# Editing an antibody Fv against the sulfurtransferase GlpE

The target was the bacterial thiosulfate sulfurtransferase GlpE: MNDQKPFSPQDIRPAAGYAGDITPQKAWEWVHQDKALLIDVRTSAELAWVGYVPGGVHIAWKEWPGMVGNEQFDHRLEEVAPDLTRPLLFLCRSGQRSVFAAQRATALGYTAAYNILDGFEGVLDAHGHRNTVSGWRSLDLPWQQG

The starting binder was an antibody Fv: VH: QVQLQESGPGLVKPSETLSLTCTVSGFSLTNSVLHWVRQAPGKGLEWLGVIHGAGTTYYNTPFTSRLTISVDTSKNQFSLKLSSVTAADTAVYYCARQEGITKIHWGQGTLVTVSS VL: EIVLTQSPDFQSVTPKEKVTITCRASQSIFSYLHWYQQKPDQSPKLLIKHASTLVSGIPSRFSGSGSGTDFTLTINSLEAEDAATYYCQQRLEIEWTFGQGTKLEIK

Predicted complex (target, then binder):
């Protein structure tokens, strides 16, 4: 679990085991300014049917069917980000798989691995719906669909 | 050329603090990934810890109460301090710079003996 | 904590023989295992990365296999210069763990 510090949606919040949590808005700002690499760790199916961020790199953390871990994660990460100091912003559906990806990148030696809070679709609302209260897509940040 | 050179005392008394310095040449320590690993005589390799970027450290769990790793970028040095040493801390100590996921530059190692 | 157990601890070998060294992890580490060679009075040298990928400049007589919990380093025609201690290392976690080592000596 994270440090007890208060969350600030306009800030980058440090975390144990990786560089920190970052809001989708700040993540877009860094990507747009070419200061960081966005890495979508969702399944291939999610990118195909739910949508994706243009210009991001796809490295699944787990894959369907069965949500089996991606044994090529380290190799793919090294291919797209050979510089251990390159800021990396990990995106998943709602901000959970991307924590594991950021932690893995940190264990590999990356010094600036961040988790994008709330992910692409955001958290569930009171009615069990996503994309209503948080997340990349609900904030009208750049995204596309196949 | 990247080079790492460990230095420090060869002998430390029990209960005192072991202090080692690793000097890196060939580029700056800023945003480097730097490890300490030790090897007791006739034994295997034991990872001690790493310092990432501007100061974030991760220590091997048994050493968290005794170990400090730090960086002095103005001198191109990073250091290890291990407090309350015993004979079990006698080892060759290596510093290492991580340049990629698997690309590691190792120092030559320096023997530290803990003895009365 | 991930524990790596190598086998054997020691092996006396004849040149030209095939040598097999095993490493067993206490839990799945997928393919996040590396093999090192260490000669007397030298720092460790990486031989195999990610369980099976031979590092550039390492002779092709070295190979690695395995995933999950069971891994093997193979030397497919031992040469005298291969007398050394061999270590497996896991890189799944930020804390590095090494196996206890396997010492190879020439008969």
């Amino acid at each position: 679990m994270n440090d007890q510090k208060p969350f600030s949606p306009q800030d980058i919040r440090p975390a144990a085991g990786y560089a920190g949590d970052i809001t989708p808005q700040k993540a877009w700002e860094w990507v747009h300014q070419d200061k960081a690499l966005l890495i979508d760790v969702r399944t291939s199916a999610e990118l195909a049917w739910v949508g994706y961020v243009p210009g991001g790199v796809h490295i699944a953390w787990k894959e369907w069917p069965g949500m089996v871990g991606n044994e090529q994660f380290d190799h793919r990460l090294e291919e797209v980000a050979p510089d251990l100091t390159r800021p990396l912003l990990f995106l998943c559906r709602s901000g959970q798989r991307s924590v594991f990806a950021a932690q893995r990148a940190t264990a590999l030696g990356y010094t600036a691995a961040y988790n994008i809070l709330d992910g692409f679709e955001g958290v569930l609302d009171a009615h069990g719906h996503r994309n209503t209260v948080s997340g990349w897509r609900s904030l009208d940040l750049p995204w596309q669909q196949g | 050329q990247v080079q790492l050179q460990e230095s420090g005392p060869g002998l430390v008394k029990p209960s005192e603090t072991l202090s080692l310095t690793c000097t890196v040449s060939g580029f700056s320590l800023t945003n480097s990934v730097l490890h300490w690993v030790r090897q007791a005589p006739g034994k295997g390799l034991e990872w001690l810890g790493v310092i990432h970027g501007a100061g974030t450290t991760y220590y091997n769990t048994p050493f968290t109460s005794r170990l400090t790793i730090s960086v002095d970028t103005s001198k191109n040095q990073f250091s290890l301090k291990l407090s309350s040493v015993t004979a079990a801390d006698t080892a060759v100590y290596y510093c290492a710079r991580q340049e990629g996921i698997t690309k590691i530059h190792w120092g030559q190692g320096t023997l530290v003996t803990v003895s009365s | 904590e991930i524990v790596l157990t190598q086998s054997p601890d020691f092996q006396s070998v004849t040149p030209k023989e095939k040598v097999t060294i095993t490493c067993r992890a206490s839990q799945s580490i997928f393919s996040y295992l590396h093999w090192y060679q260490q000669k007397p009075d030298q720092s460790p040298k990486l031989l195999i990365k990610h369980a099976s990928t031979l590092v550039s400049g390492i002779p092709s007589r070295f190979s690695g296999s395995g995933s999950g919990t069971d891994f093997t380093l193979t030397i497919n025609s031992l040469e005298a210069e291969d007398a050394a201690t061999y270590y497996c290392q896991q890189r799944l976690e930020i804390e590095w763990t090494f196996g206890q080592g396997t010492k190879l000596e020439i008969k």

None of these antibodies was made or assayed, so every structure and binding effect is a prediction. HC and LC mark the antibody's heavy and light chains, and numbering runs sequentially along each chain.

The site on GlpE spanned two helical stretches, around Asp74 to Glu78 and Arg104 to Leu108, plus neighbouring loops. At the start, HC Ile101 lay against target Glu78, Leu108 and Tyr110, while the light chain met target Asp74, Arg104 and Ala107. Each mutant was compared with its parent, the best design up to that point.

## LC S31Y and LC R91Q

The mutant combining LC S31Y and LC R91Q scored level with the parent and was not kept. In CDR-L1, tyrosine added a hydrogen bond to the target's Glu71 backbone. In CDR-L3, glutamine preserved the backbone bond to target Arg104 and reached Leu108. LC Tyr32 lost its packing against target Asp74, perhaps offsetting those gains.

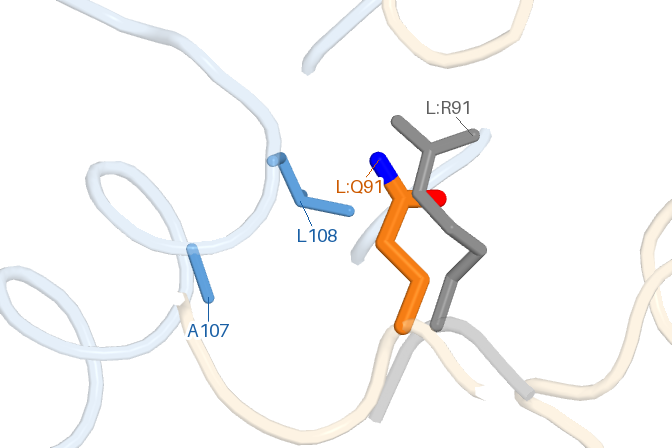
LC R91Q near target Ala107 and Leu108, with the old side chain gray, the new one orange and target residues blue. Each close-up shows one of several predicted models, with close polar atoms joined by dashes; the description keeps to bonds found in a majority of the models.

## LC L92E

With LC L92E, the modelled interface deteriorated. Leucine and glutamate both hydrogen-bonded to target Arg104 through their backbone, and the new acid formed no salt bridge with it. The contacts leave the decline unexplained.

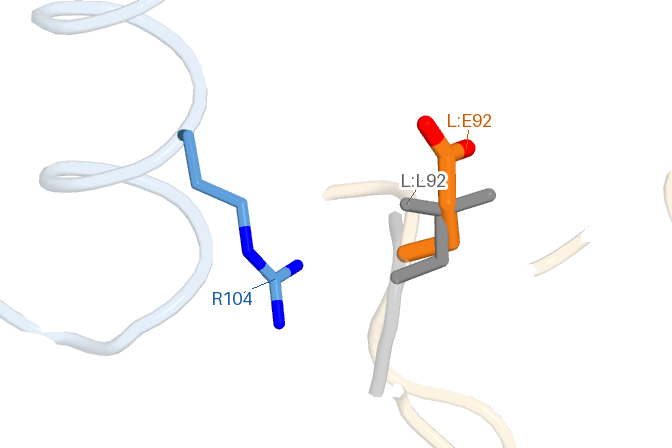
LC L92E beside target Arg104.

## HC Y58R and HC G100D

Together, HC Y58R and HC G100D made binding far less likely, by the model. In the parent, HC Tyr58 rested on target Thr106 and HC Gly100 grazed target Leu84. The mutant, with its new charges, could not be placed reliably, and neither edit can be singled out.

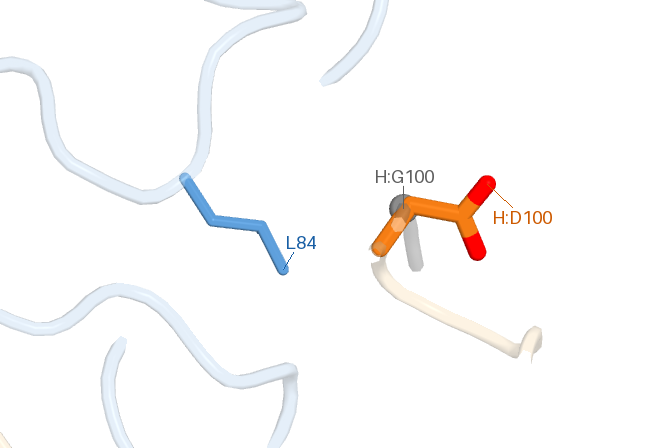
HC G100D near target Leu84.

## HC H52Q and HC G100S

Pairing HC H52Q with HC G100S improved the modelled interface, and both edits were carried forward. In CDR-H2, histidine had lain against target Thr106, Gly109 and Thr111, whereas glutamine only brushed that patch.

In CDR-H3, serine supplied a hydroxyl that glycine lacked, hydrogen-bonded to target Glu78 and touched Pro82. HC Ile101 and HC Thr102 also gained hydrogen bonds to that glutamate. A carboxylate can accept bonds from several donors, so this network plausibly drove the gain, although the edits were not separated.

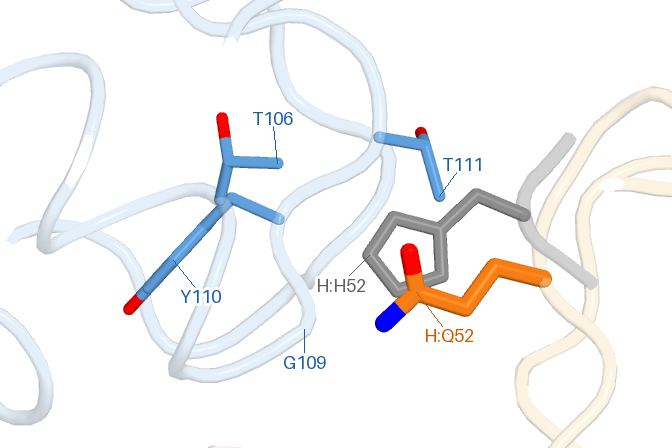
HC H52Q beside target Thr106, Gly109, Tyr110 and Thr111.

## HC S100W

HC S100W was predicted to be very harmful. Serine had fitted against target Glu78 and Pro82, and the tryptophan mutant had no dependable pose. The large indole probably could neither fit there nor reproduce serine's hydrogen bond.

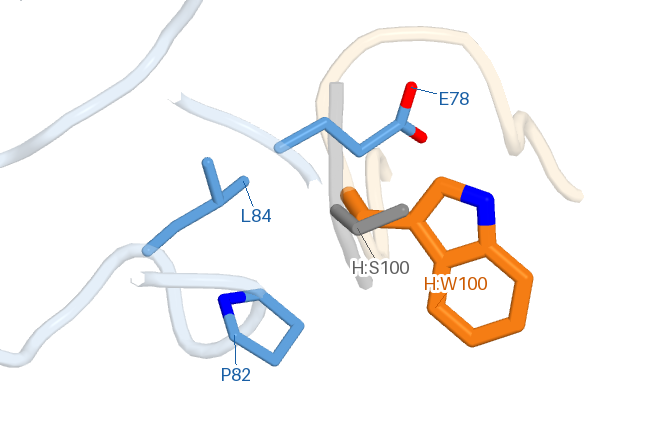
HC S100W with target Glu78, Pro82 and Leu84.

## LC Y32D and LC I94L

The mutant carrying LC Y32D and LC I94L scored below the parent. Tyrosine had leaned on target Asp74 and Arg104, while aspartate put a negative charge beside the already negative Asp74. Leucine kept isoleucine's contact with target Ala107, making repulsion the likelier cause. CDR-H3 also lost some contact with target Asp74 and Glu78.

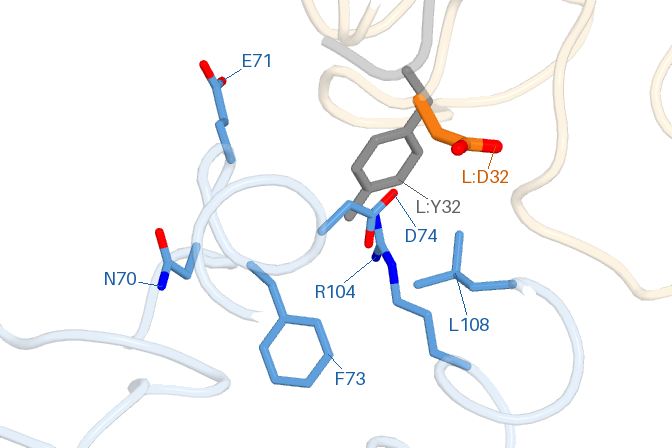
LC Y32D among target residues including Glu71, Asp74 and Arg104.

## HC I101V

By the model, HC I101V left the antibody less likely to bind. Valine, one carbon smaller, still met target Glu78, Leu108 and Tyr110 but no longer reached Asp74. Hydrogen bonds to target Glu78 disappeared from its own backbone, from HC Ser100 and from the HC Thr102 backbone. Isoleucine's extra bulk may have held the loop in position for them.

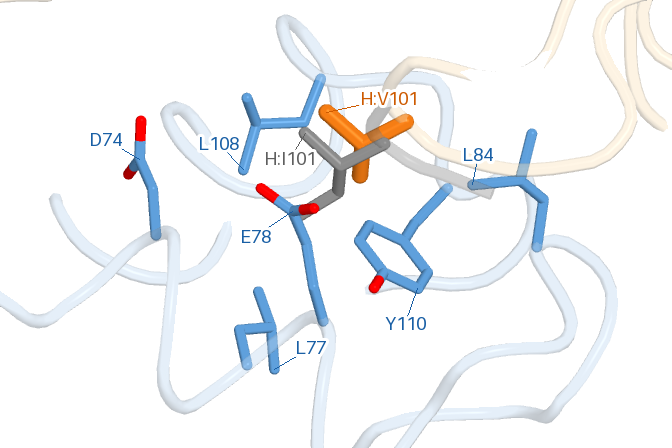
HC I101V with target Asp74, Glu78, Leu108 and Tyr110.

## HC V33K and HC S100V

The modelled interface deteriorated sharply with HC V33K and HC S100V. The first edit put a charge where valine had made a hydrophobic contact with target Leu84. The second removed the serine that bonded to target Glu78. Either could have mattered, but no trustworthy structure emerged to inspect.

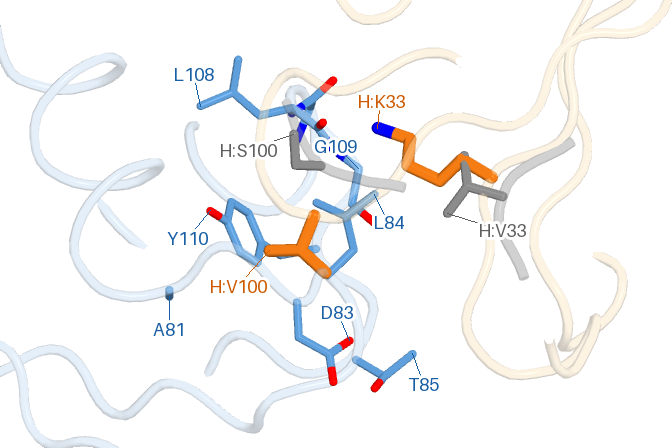
HC V33K and HC S100V laid onto the parent's pose, near target Asp83, Leu84, Thr85 and Leu108.

## HC T30S and LC L92S

HC T30S and LC L92S were jointly predicted to be helpful, and this mutant became the parent. HC position 30 had no stable target contact before or after. LC Ser92 retained leucine's backbone bond to target Arg104, and LC Phe30 gained contact with target Gly69. The smaller side chain may have let the light-chain loops settle, but the contacts do not establish which edit helped.

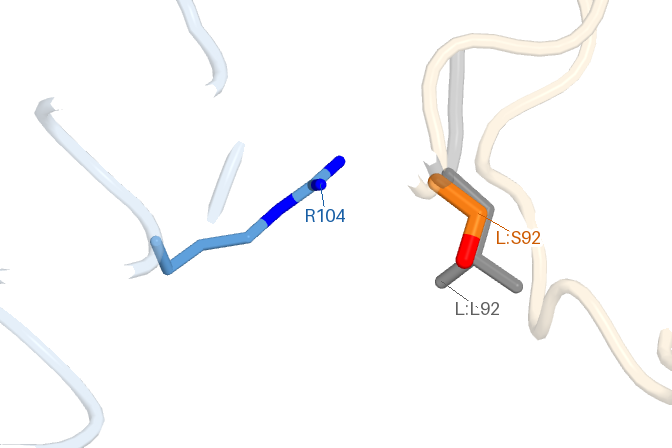
LC L92S beside target Arg104.

## LC F30S

LC F30S was predicted to be harmless but no advance, so phenylalanine stayed. Its ring had covered target Gly69 and Glu71, whereas serine only skimmed Glu71. That packing apparently contributed little.

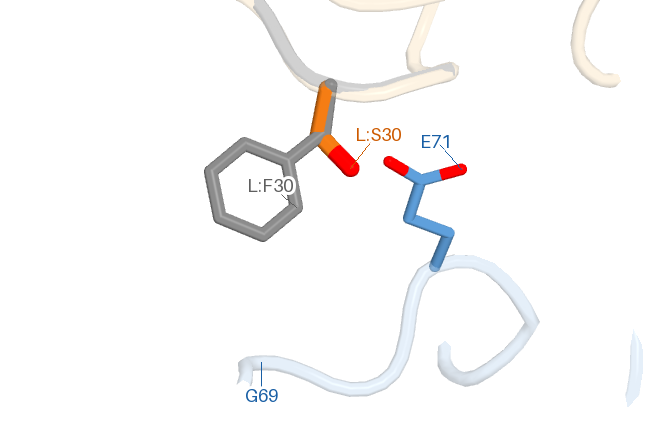
LC F30S near target Gly69 and Glu71.

## HC T102Q and LC Y32I

Combining HC T102Q with LC Y32I gave a mutant that scored far below the parent. Threonine had engaged target Glu78 through both backbone and side chain, and tyrosine had lain across target Asp74 and Arg104. The longer glutamine may have disturbed the Glu78 network, and isoleucine offered nothing polar to a charged patch. With the pose uncertain, both ideas remain guesses.

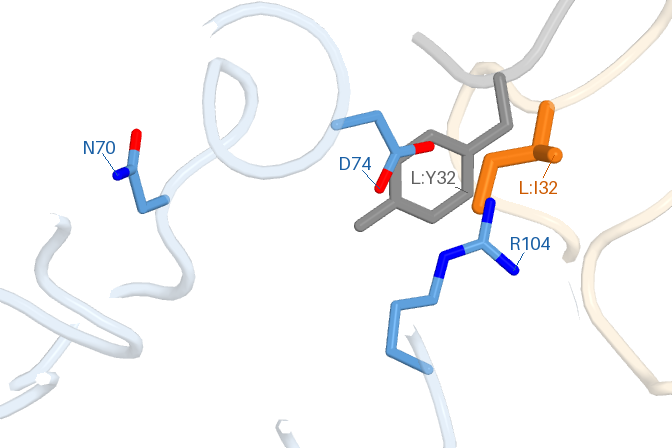
LC Y32I with target Asn70, Asp74 and Arg104.

## HC N31T and HC Q98T

After HC N31T and HC Q98T, the model found binding much less likely. Asparagine had touched target Thr85, while glutamine had rested on target Leu84 and bonded to the Leu108 backbone. Threonine may be too short to make that bond, though the edits came together and yielded no reliable complex.

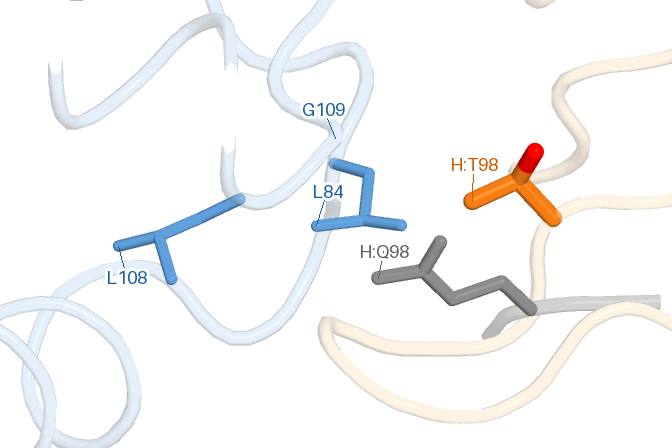
HC Q98T near target Leu84, Leu108 and Gly109.

## LC Y32R

LC Y32R scored above the parent and was carried forward. Where tyrosine had simply pressed against target Asp74, arginine formed a salt bridge. It also stayed against target Arg104, bringing like charges close, but the attraction to the acid apparently outweighed that cost. Elsewhere, HC Ser100 gained contact with target Pro82, and HC Ile101 lost contact with target Leu77.

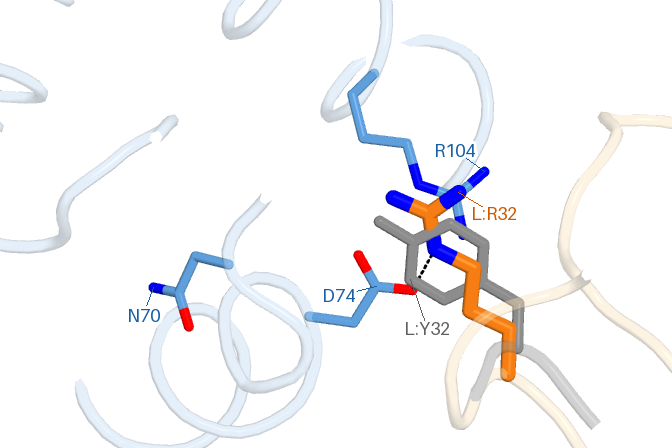
LC Y32R with target Asn70, Asp74 and Arg104.

## HC I101S and LC H50R

The pair HC I101S and LC H50R was predicted to do substantial harm. Serine hydrogen-bonded to target Glu78 but lost isoleucine's contact with Tyr110. Arginine made a salt bridge to the same glutamate but gave up histidine's packing against target Asp74 and His75. HC Ser100 also lost its bond to Glu78. The new polar contacts seemingly could not replace the original fit.

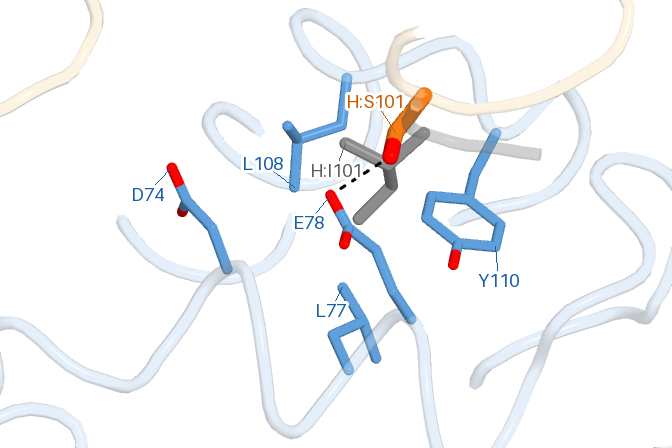
HC I101S among target Asp74, Glu78, Leu108 and Tyr110.

## HC E99F and LC F30Y

HC E99F with LC F30Y scored about the same as the parent, which was retained. Like glutamate, HC Phe99 made only glancing contact around target Pro82 and Leu84. LC Tyr30 stayed on target Glu71 but left Gly69. Neither position appeared to bear much load.

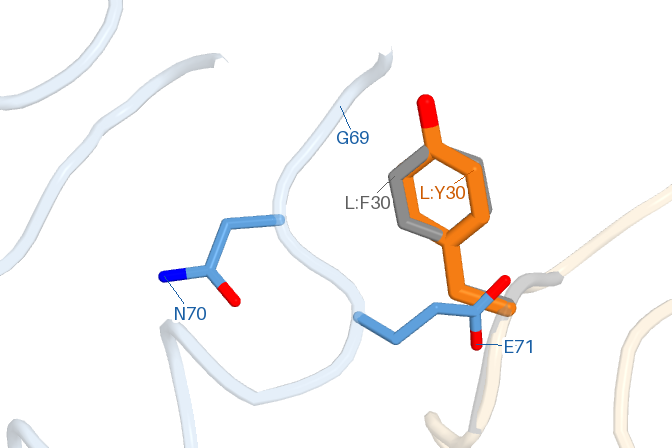
LC F30Y beside target Gly69, Asn70 and Glu71.

## LC R32Y and LC R91L

With LC R32Y and LC R91L, the modelled interface deteriorated greatly. The restored tyrosine traded the salt bridge to target Asp74 for packing and a bond to its backbone. LC Leu91 lost the backbone bond to target Arg104. The antibody shifted, gaining backbone bonds to target Leu84 and Ala107 but losing the hydrogen bonds of HC Gln98 and HC Ser100. Undoing the salt bridge probably explained part of the drop.

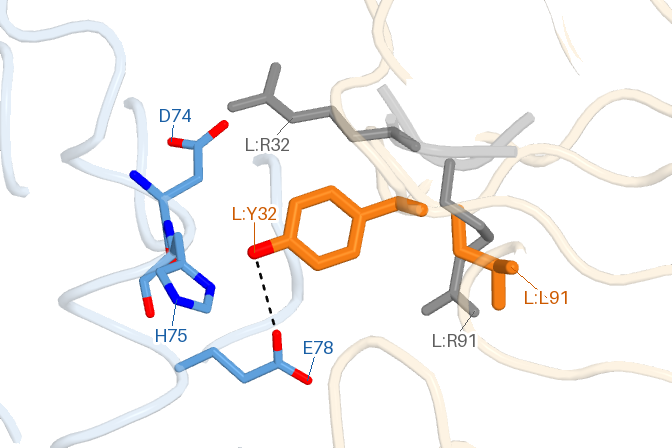
LC R32Y and LC R91L near target Asp74, His75 and Glu78, with the parent laid onto the new pose.

## HC I101E

HC I101E scored far below the parent. Glutamate still touched target Leu108, but it lost Tyr110 and brought a negative charge close to Glu78. HC Ser100 lost its bond to that acid, and CDR-H1 lost contacts with target Leu84 and Thr111. Repulsion and poorer hydrophobic packing probably both contributed.

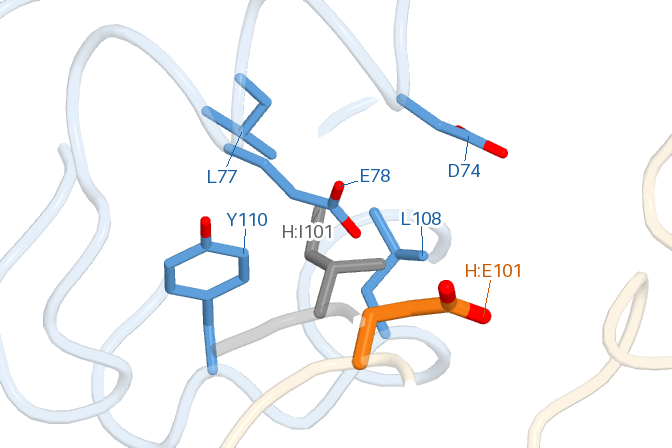
HC I101E with target Asp74, Glu78, Leu108 and Tyr110.

## The final design: HC T30S, H52Q and G100S with LC Y32R and L92S

The best design overall was the LC Y32R mutant, with its inherited edits: VH: QVQLQESGPGLVKPSETLSLTCTVSGFSLSNSVLHWVRQAPGKGLEWLGVIQGAGTTYYNTPFTSRLTISVDTSKNQFSLKLSSVTAADTAVYYCARQESITKIHWGQGTLVTVSS VL: EIVLTQSPDFQSVTPKEKVTITCRASQSIFSRLHWYQQKPDQSPKLLIKHASTLVSGIPSRFSGSGSGTDFTLTINSLEAEDAATYYCQQRSEIEWTFGQGTKLEIK

It scored far above the starting antibody, and its interface was predicted with confidence.

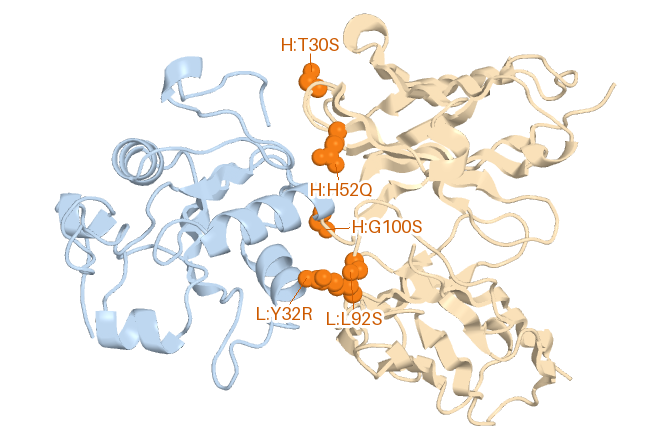
The final complex, with GlpE pale blue, the antibody pale orange and side chains that differ from the start as orange spheres.

## What GlpE wanted from a binder

The predictions favored surrounding target Glu78 with hydrogen bonds from small hydroxyl residues, HC Ser100 and HC Thr102, supported by LC His50 and a salt bridge from LC Lys49. HC position 101 did best with hydrophobic isoleucine against target Leu108 and Tyr110, where even valine fell short.

At LC position 32, the model preferred positively charged arginine facing target Asp74. The best design also kept HC Val33 and HC Gln98 against target Leu84, and backbone bonds from LC positions 91 and 92 to target Arg104. LC position 30 and HC position 99 tolerated the changes tried.

The predictions argued against great bulk at HC position 100, glutamate at LC position 92, and acidic side chains beside target Asp74 or Glu78. They also disfavored trading established packing and the Glu78 network for new polar contacts.